# An antibody Fv against a bacterial helix-turn-helix regulator

Our target is a bacterial helix-turn-helix transcriptional regulator, and the sequence here may be just one domain of it. The site spans neighbouring helices and their loops, with charged side chains beside small hydrophobic patches. Every structure, and every gain, loss or tie you will meet, is a computational estimate rather than a measurement.

Here is the target: MKLAEYLKKHNLTHEEFAEKIQVSRPLVTRLLNKTRNPSAHLMKLIEDVTDGEVTMQDLFNPDSPSRLKSKQKKKTEKP

And here is the starting Fv: VH: EVQLVESGGGLVQPGGSLRLSCAASGFTFSSYSMHWVRQAPGKGLEWVGAIRLSDGYINYADSVKGRFTISADTSKNTAYLQMNSLRAEDTAVYYCARLNFLGRILSLDYWGQGTLVTVSS VL: DIQMTQSPSSLSASVGDRVTITCRASQVVSILFAWYQQKPGKAPKLLIYARTKLESGVPSRFSGSGSGTDFTLTISSLQPEDFATYYCQQSWSTPYTFGQGTKVEIK

Modelled complex:
Amino acid sequence: MKLAEYLKKHNLTHEEFAEKIQVSRPLVTRLLNKTRNPSAHLMKLIEDVTDGEVTMQDLFNPDSPSRLKSKQKKKTEKP
Amino acid sequence: EVQLVESGGGLVQPGGSLRLSCAASGFTFSSYSMHWVRQAPGKGLEWVGAIRLSDGYINYADSVKGRFTISADTSKNTAYLQMNSLRAEDTAVYYCARLNFLGRILSLDYWGQGTLVTVSS
Amino acid sequence: DIQMTQSPSSLSASVGDRVTITCRASQVVSILFAWYQQKPGKAPKLLIYARTKLESGVPSRFSGSGSGTDFTLTISSLQPEDFATYYCQQSWSTPYTFGQGTKVEIK
Repeated sequence: MKLAEYLKKHNLTHEEFAEKIQVSRPLVTRLLNKTRNPSAHLMKLIEDVTDGEVTMQDLFNPDSPSRLKSKQKKKTEKP
Repeated sequence: EVQLVESGGGLVQPGGSLRLSCAASGFTFSSYSMHWVRQAPGKGLEWVGAIRLSDGYINYADSVKGRFTISADTSKNTAYLQMNSLRAEDTAVYYCARLNFLGRILSLDYWGQGTLVTVSS
Repeated sequence: DIQMTQSPSSLSASVGDRVTITCRASQVVSILFAWYQQKPGKAPKLLIYARTKLESGVPSRFSGSGSGTDFTLTISSLQPEDFATYYCQQSWSTPYTFGQGTKVEIK
């Protein structure tokens, strides 16, 4: 199911869910607004924490800005 | 290998103070949450509080709020429990434990050996 | 706060017996549920995480099951080294809470 449906089903605020996945509340809000694909690591964590109710496929958007962010990371060498 | 070693336990009078340490090794300390759990003699486990080391977020059980302070020094890979205004009911073995939120889905996967705190006249 | 109620508080069984320990949560904790084993004079040890998954090095005679608010730890063939106290725990919300413990004694 979609993340928004999961939060409604379990009566969870963005802050409560952020605590479960150990991230900031704004990150949860961005996931719900579909402004960014989460990393594969975060998608797996959400799938595990929700007992498979929210899958990695439910979280992935192939047209997301995260494709652009991955391309920009290739241009900038990490330390 | 992951290791957690508590220290600083001992005998203290009611109203006294004690500082416990939890020295960590064998993992990236700043990537985890460190939890304090206590066990009174012959009793069950009671969660005391935790520090999330990625951003410094701290939470306490109601029974210790205002008396206990959790902190950490990431340069020493060490978490601390400052205990003030100690009461007889704080007598327990104090454990530190690592919360593994990714690989163990929010479970305490490694525990120290514990340190005994005795609060007695 | 989420209350975790274990049953029984203690039991005695013979080597080879099937042992079952139950834990009830006062509200749904989903997969954020674990079992710990504690032997006398030692720290607790993670036994089962995520409701059903065995920690590394835990014998296959241990299993976890349940859903909603009712959870079960099963030892399919009790061994002498399984003498211990067992605790359930929820990590759905802080404060994280443990059951009262179940002491398993070998006859």

Binder residues are labelled VH or VL and numbered sequentially along each chain, not by an antibody numbering scheme. Each candidate is built on, and compared with, the best design so far, which we call the baseline.

## Around target Q22 and K20

We begin with VH F101I and VL I31K together. VH F101, in CDR-H3, rests against target Q22 and L45, while VL I31, in CDR-L1, touches target D51. The thing to know about this pair is that it leaves predicted binding about where it was, so the baseline stays. The pose shifts, and the isoleucine keeps Q22 but loses L45. The lysine forms a salt bridge with target D48 but also lands near the like charge of target K44. Gains and losses may simply cancel.

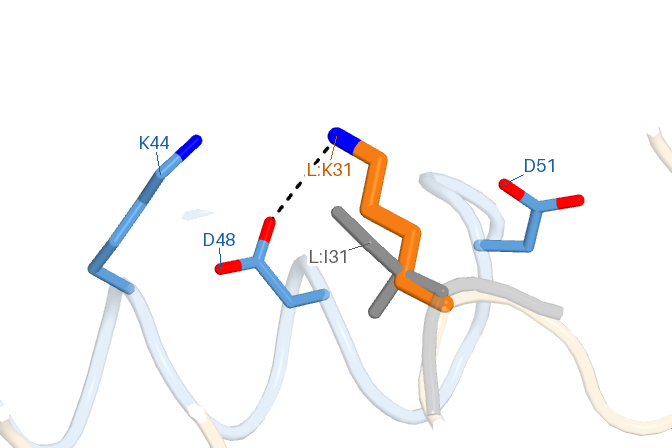
VL I31K by target K44, D48 and D51, with the old binder laid onto the new pose; in close-ups the old side chain is gray, the new one orange and the target blue. These views use one predicted model apiece and draw its polar contacts as dashes; a bond that most other predictions lack is treated as absent in the text.

Next is VH R52D, in CDR-H2, where the arginine lies against target Q22. In our computational screen, this edit is predicted to weaken binding sharply, and we leave it behind. No reliable pose emerges. A plausible reason is that it trades a long, positive side chain for a short, negative one near the target's acidic E15 and E19.

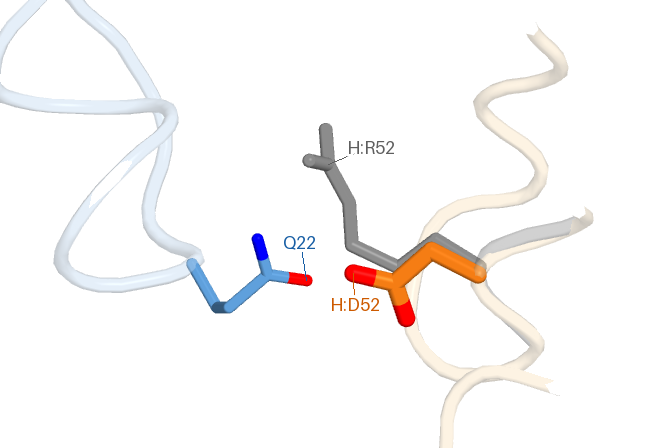
VH R52D by target Q22, with the variant laid onto the earlier pose.

Now take VL W92F, in CDR-L3. The tryptophan contacts target H10, L12 and K20, and makes a backbone hydrogen bond to K20. In the presence of phenylalanine, predicted binding appears greatly diminished, so tryptophan stays. The complex cannot be placed with confidence. Perhaps the smaller ring covers too little surface to hold the loop in position.

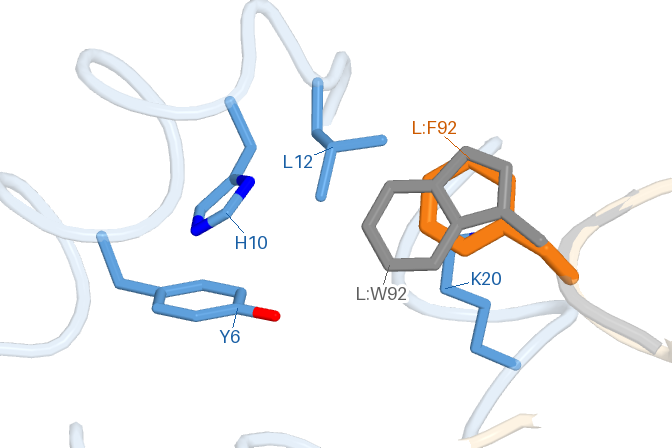
VL W92F by target Y6, H10, L12 and K20, with the variant laid onto the earlier pose.

## CDR-H3 and the light-chain loops

VH R104G changes a CDR-H3 arginine that has no consistent contact with the target. Think of this edit as an upgrade to predicted binding; it becomes the baseline. The glycine only grazes target L45, but the pose shifts. VH R52 gains a salt bridge to target E15, VH Y57 also meets E15, and VH D55 reaches target S24, while VH L102 and I105 give up contacts. Removing bulk, or freeing the backbone, may let the Fv settle differently.

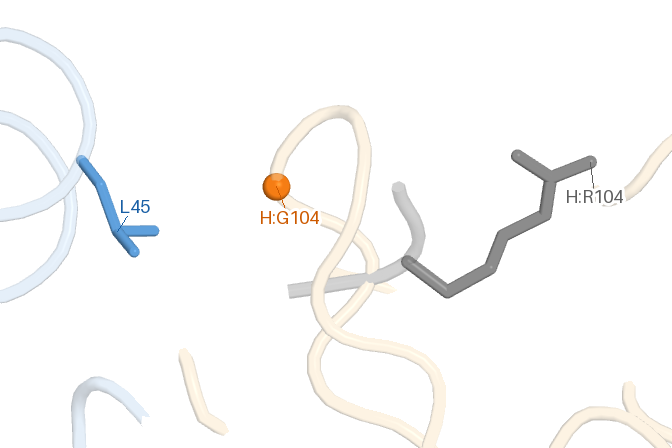
VH R104G by target L45, with the old binder laid onto the new pose.

The next candidate combines VH L106V with VL S93W. The leucine, in CDR-H3, now leans on target L45, and the serine, in CDR-L3, just brushes target K20. The thing to know here is that the predicted interaction becomes much weaker, and we keep neither edit. Without a trustworthy pose, we cannot say whether the shorter valine, the bulky tryptophan or both are responsible.

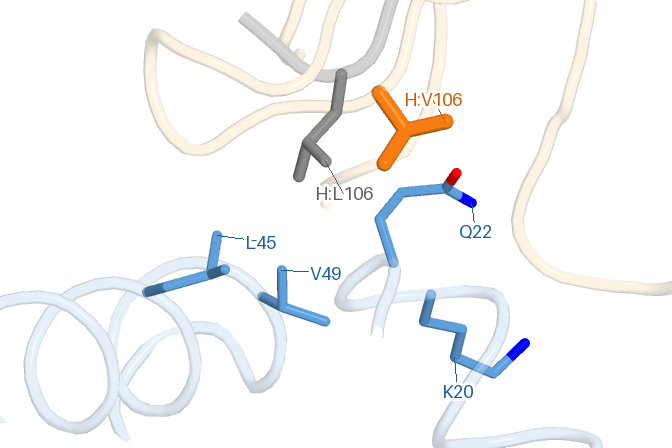
VH L106V by target K20, Q22, L45 and V49.

We return to CDR-L1 with VL I31T. In this baseline the isoleucine sits against target D48 and V49. Our screen predicts that the edit strengthens binding, and we carry it forward. Threonine donates a hydrogen bond to the D48 backbone and touches target D51. VL W92 regains target L12, although the recent CDR-H2 contacts with E15 and S24 fall away. Threonine probably suits this polar helix end because it keeps a branched shape while adding a hydroxyl.

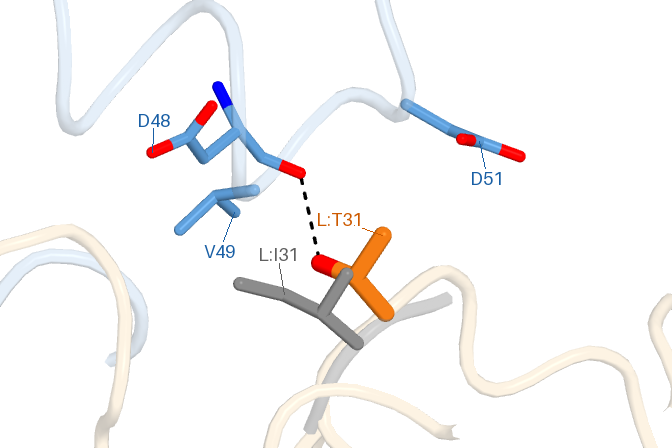
VL I31T by target D48, V49 and D51.

Now we pair VH L106F with VL S93W. The leucine lightly touches target K20, Q22, L45 and V49, and the serine still brushes K20. With both edits present, modelled binding appears greatly diminished, and the baseline holds. No dependable pose is found. Two enlarged side chains could crowd the region around K20, but this candidate cannot separate their effects.

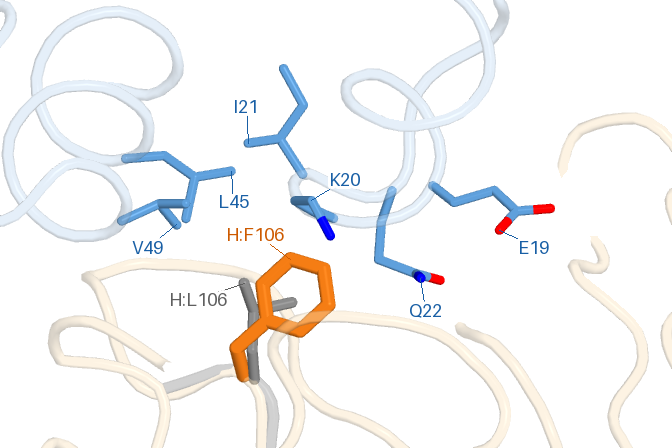
VH L106F by target E19, K20, I21, Q22, L45 and V49, with the variant laid onto the earlier pose.

What about VH L106F alone, replacing that same lightly engaged leucine? Think of it as a large downgrade to predicted binding, so it too is dropped. The ring does nestle against target I21, L45 and V49, and those reasonable hydrophobic contacts do not explain the loss. We do learn that this edit is enough to hurt without VL S93W.

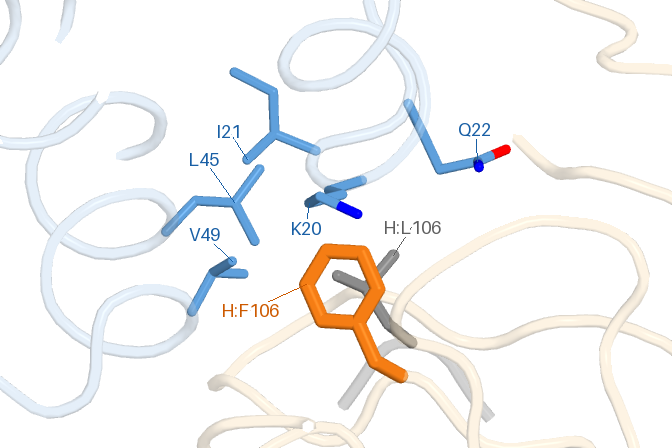
VH L106F by target K20, I21, Q22, L45 and V49.

Next comes VL W92L. Here the tryptophan covers target L12 and K20 and keeps its backbone hydrogen bond to K20. The thing to know about leucine is that it is expected to weaken the interaction severely, so we retain tryptophan. Again the pose is uncertain. With phenylalanine also falling short, the inference is that this spot needs the broad indole ring, beyond mere hydrophobicity.

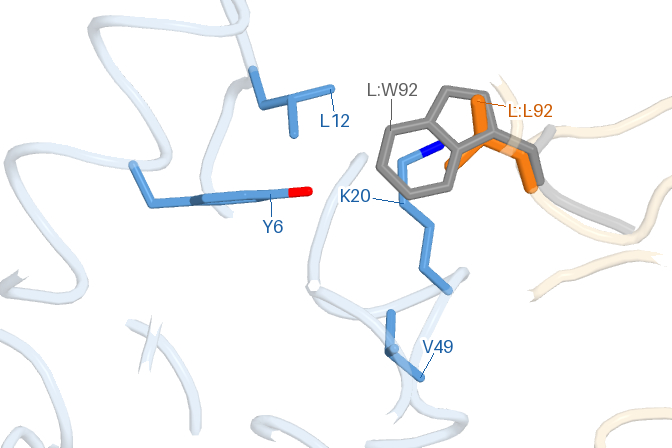
VL W92L by target Y6, L12, K20 and V49, with the variant laid onto the earlier pose.

VH G104D puts a side chain on the glycine that skims target L45 and D48. In our screen, it is predicted to weaken binding drastically, and glycine stays. There is no convincing pose to inspect. Aspartate might be repelled by D48, but arginine also does worse than glycine here, so limited room or a need for backbone flexibility better explains both.

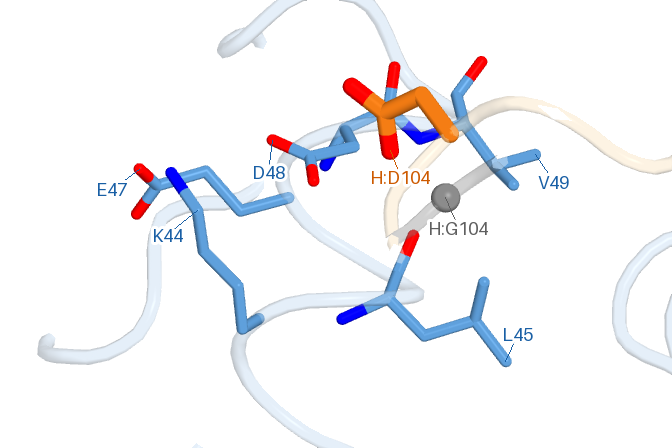
VH G104D by target K44, L45, E47, D48 and V49, with the variant laid onto the earlier pose.

## From the acidic helix to the D48 edge

Over in CDR-H1 and CDR-H2, we try VH S33N with VH Y57R. The serine hydrogen-bonds to target Q22, while the tyrosine lies against target E19 and hydrogen-bonds to it. With this pair, predicted binding appears diminished, and we set it aside. Yet asparagine keeps the Q22 bond, arginine forms salt bridges with target E15 and E19, and VH R52 gains one with E19. The contacts do not account for the result, a reminder that added charge pairs need not improve a design.

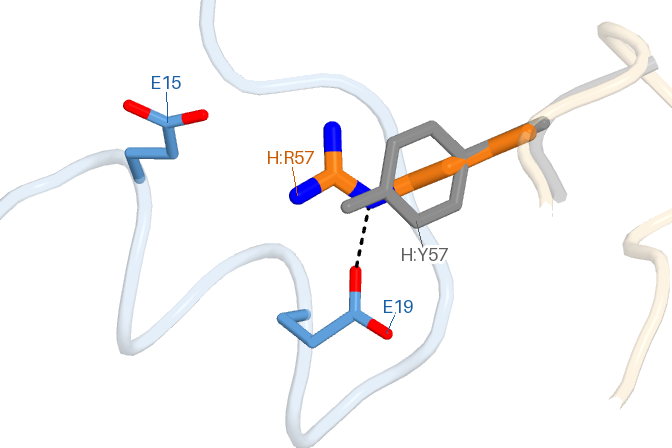
VH Y57R by target E15 and E19, with the old binder laid onto the new pose.

Consider VH G104R together with VL T31K. The glycine skims target L45 and D48; the threonine bonds to the D48 backbone and touches target D51. Think of this combination as a major downgrade to computed binding, which leaves the baseline in place. No pose is well supported. Long, positive side chains might seem natural beside these aspartates, but both edits replace residues that each helped on their own, so both may contribute to the loss.

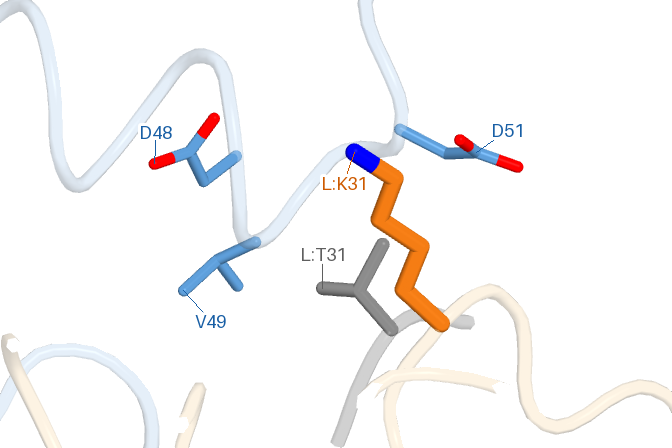
VL T31K by target D48, V49 and D51.

## CDR-L3 and the heavy-chain loops

VL S93G removes the small side chain that brushes target K20. The thing to know about this edit is that it weakens the predicted interaction, so it is not kept. Glycine still grazes K20, and a few contacts even appear elsewhere, including VL L32 with K20. They offer no explanation, though extra flexibility next to VL W92 could be costly.

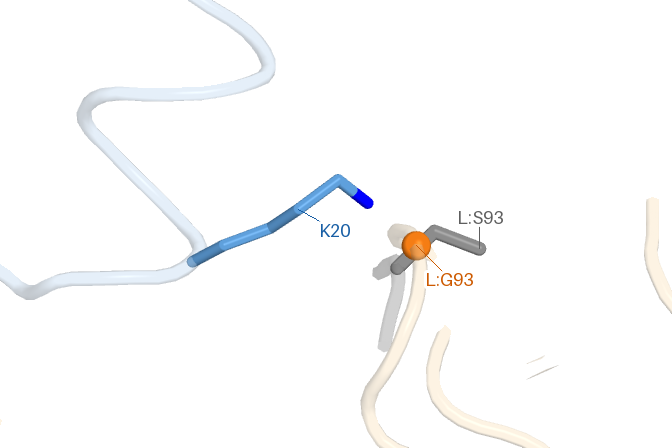
VL S93G by target K20.

Now we combine VH S107G with VL S93W. The CDR-H3 serine has no lasting target contact, and the CDR-L3 serine has only its faint touch on K20. Our screen predicts stronger binding, and both edits enter the baseline. The glycine makes no steady contact either, but the tryptophan reaches target L12. In CDR-H2, VH R52 forms a salt bridge with target E19, D55 meets target S24, and Y57 hydrogen-bonds to target E15. Meanwhile CDR-L1 loses contacts with target D48 and V49.

Covering L12 may help, and glycine may relax CDR-H3, but neither edit is tested alone. The earlier losses with VL S93W may well have come from its partners at VH 106.

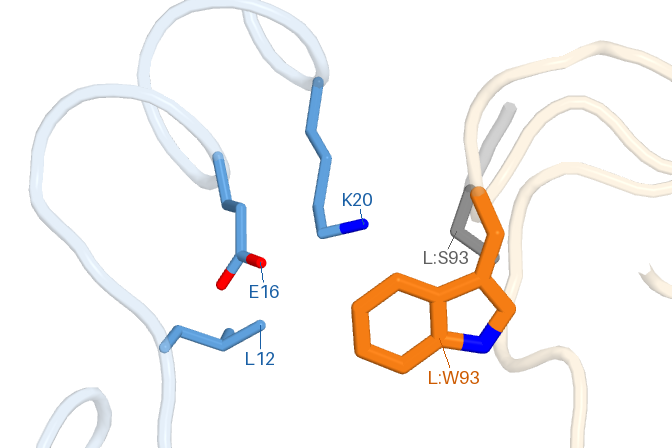
VL S93W by target L12, E16 and K20.

The next pair is VH S31N and VH Y57H. The serine, in CDR-H1, only flicks past target K75, while the tyrosine rests on target E15 and hydrogen-bonds to it. In their presence, modelled binding appears essentially unaffected, and we keep the existing baseline. Asparagine finds no regular partner, and histidine reproduces both interactions with E15. One polar ring seems able to stand in for another.

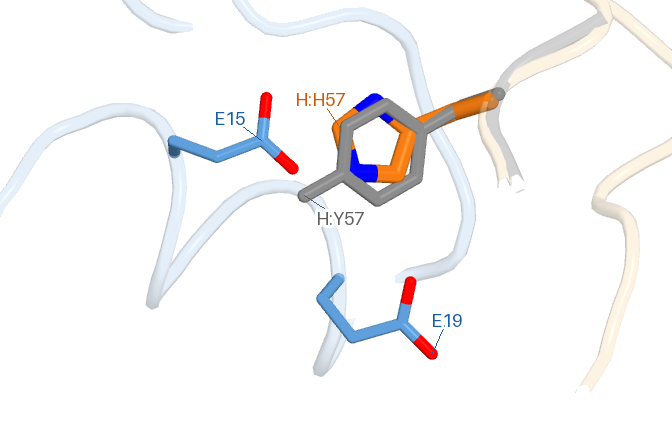
VH Y57H by target E15 and E19.

Back in CDR-H3, we make VH L102F and VH L106Y. L102 has no persistent target contact, and L106 only grazes target V49. Think of the pair as an upgrade to predicted binding; both are carried forward. Phenylalanine reaches target H41. Tyrosine lies against target K20 and L45 and hydrogen-bonds to the backbone of target E19 and K20.

Recall that phenylalanine at VH 106 fares poorly. The hydroxyl may make the difference by giving the ring a polar anchor, but the baseline has changed since then, and L102F may share the credit.

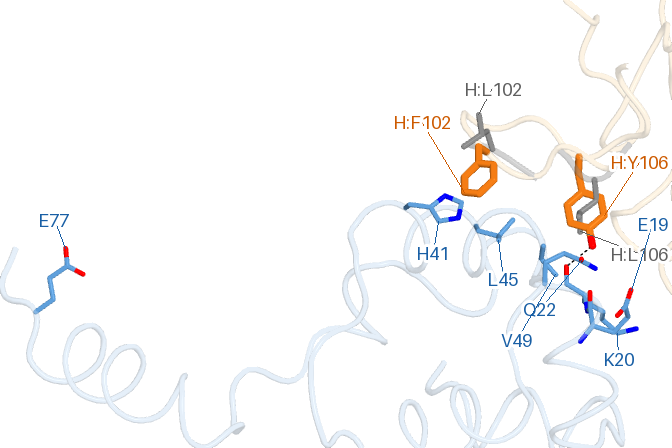
VH L106Y and L102F by target E19, K20, Q22, H41, L45, V49 and E77.

Then we have VH F101L with VH Y106W. The phenylalanine rests on target Q22, and the tyrosine makes the contacts we just saw. The thing to know about these edits is that they weaken the predicted interaction, so neither stays. Leucine keeps Q22, and tryptophan spreads across target K20, I21, L45 and V49, but the backbone hydrogen bonds vanish and VH R52 loses its side-chain contact with target V23. That fits a role for the tyrosine hydroxyl, although F101L could also matter.

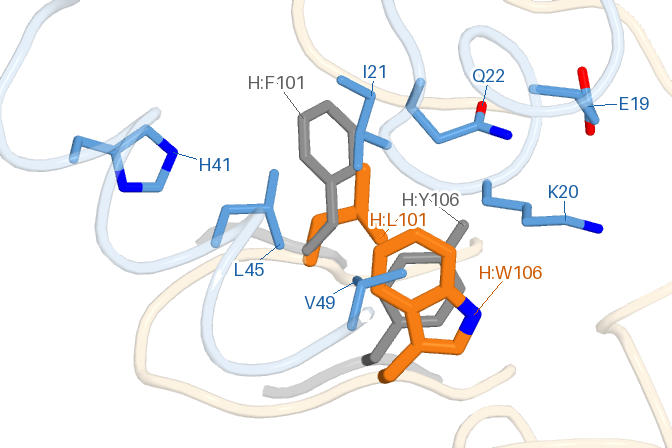
VH Y106W and F101L by target E19, K20, I21, Q22, H41, L45 and V49.

VH D55Y changes the CDR-H2 aspartate that sits against target S24. In our screen, it is predicted to weaken binding greatly, and we keep aspartate. Tyrosine touches target V23 and makes a backbone-to-backbone hydrogen bond with S24, but the pose shifts. VH R52 loses its salt bridge to target E19 and its hold on V23, despite a new bond to the target I21 backbone. The large ring probably displaces a more valuable neighbour.

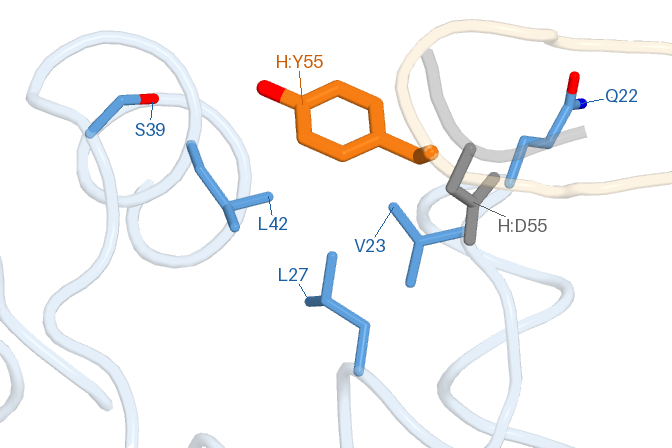
VH D55Y by target Q22, V23, L27, S39 and L42, with the old binder laid onto the new pose.

## The whole interface

The best design overall carries VH L102F, R104G, L106Y and S107G, with VL I31T and S93W. Its predicted binding is far better than the starting design's, and its interface is modelled with confidence.

Here is its sequence: VH: EVQLVESGGGLVQPGGSLRLSCAASGFTFSSYSMHWVRQAPGKGLEWVGAIRLSDGYINYADSVKGRFTISADTSKNTAYLQMNSLRAEDTAVYYCARLNFFGGIYGLDYWGQGTLVTVSS VL: DIQMTQSPSSLSASVGDRVTITCRASQVVSTLFAWYQQKPGKAPKLLIYARTKLESGVPSRFSGSGSGTDFTLTISSLQPEDFATYYCQQSWWTPYTFGQGTKVEIK

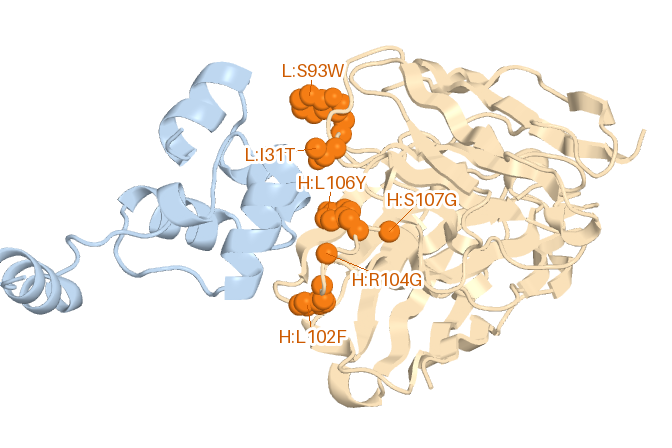
The whole final complex, with the target pale blue, the binder pale orange and side chains that differ from the start as orange spheres.

So what does this target want? At its acidic E15 and E19, the predictions favor arginine at VH 52, which also holds target Q22 and V23. Beside it, they favor a polar ring at VH 57 and the compact aspartate at VH 55. VH S33 hydrogen-bonds to Q22, with VH L99 and F101 alongside.

Around target K20 and L12, they favor tryptophan at VL 92 and, together with glycine at VH 107, another at VL 93. In CDR-H3, they favor glycine at VH 104 and the pairing of F102, against target H41, with Y106, whose ring meets target L45 while its hydroxyl can reach the target backbone. Near target V49 and D51, they favor a small hydroxyl-bearing residue at VL 31, with VL R51 supplying the salt bridge to D51.

The predictions argue against reversing the charge at VH 52, shrinking VL W92, putting glycine at VL 93, or adding bulk at VH 55 or 104. They also caution against a ring without a hydroxyl at VH 106, and against assuming that every acidic target residue needs another positive partner.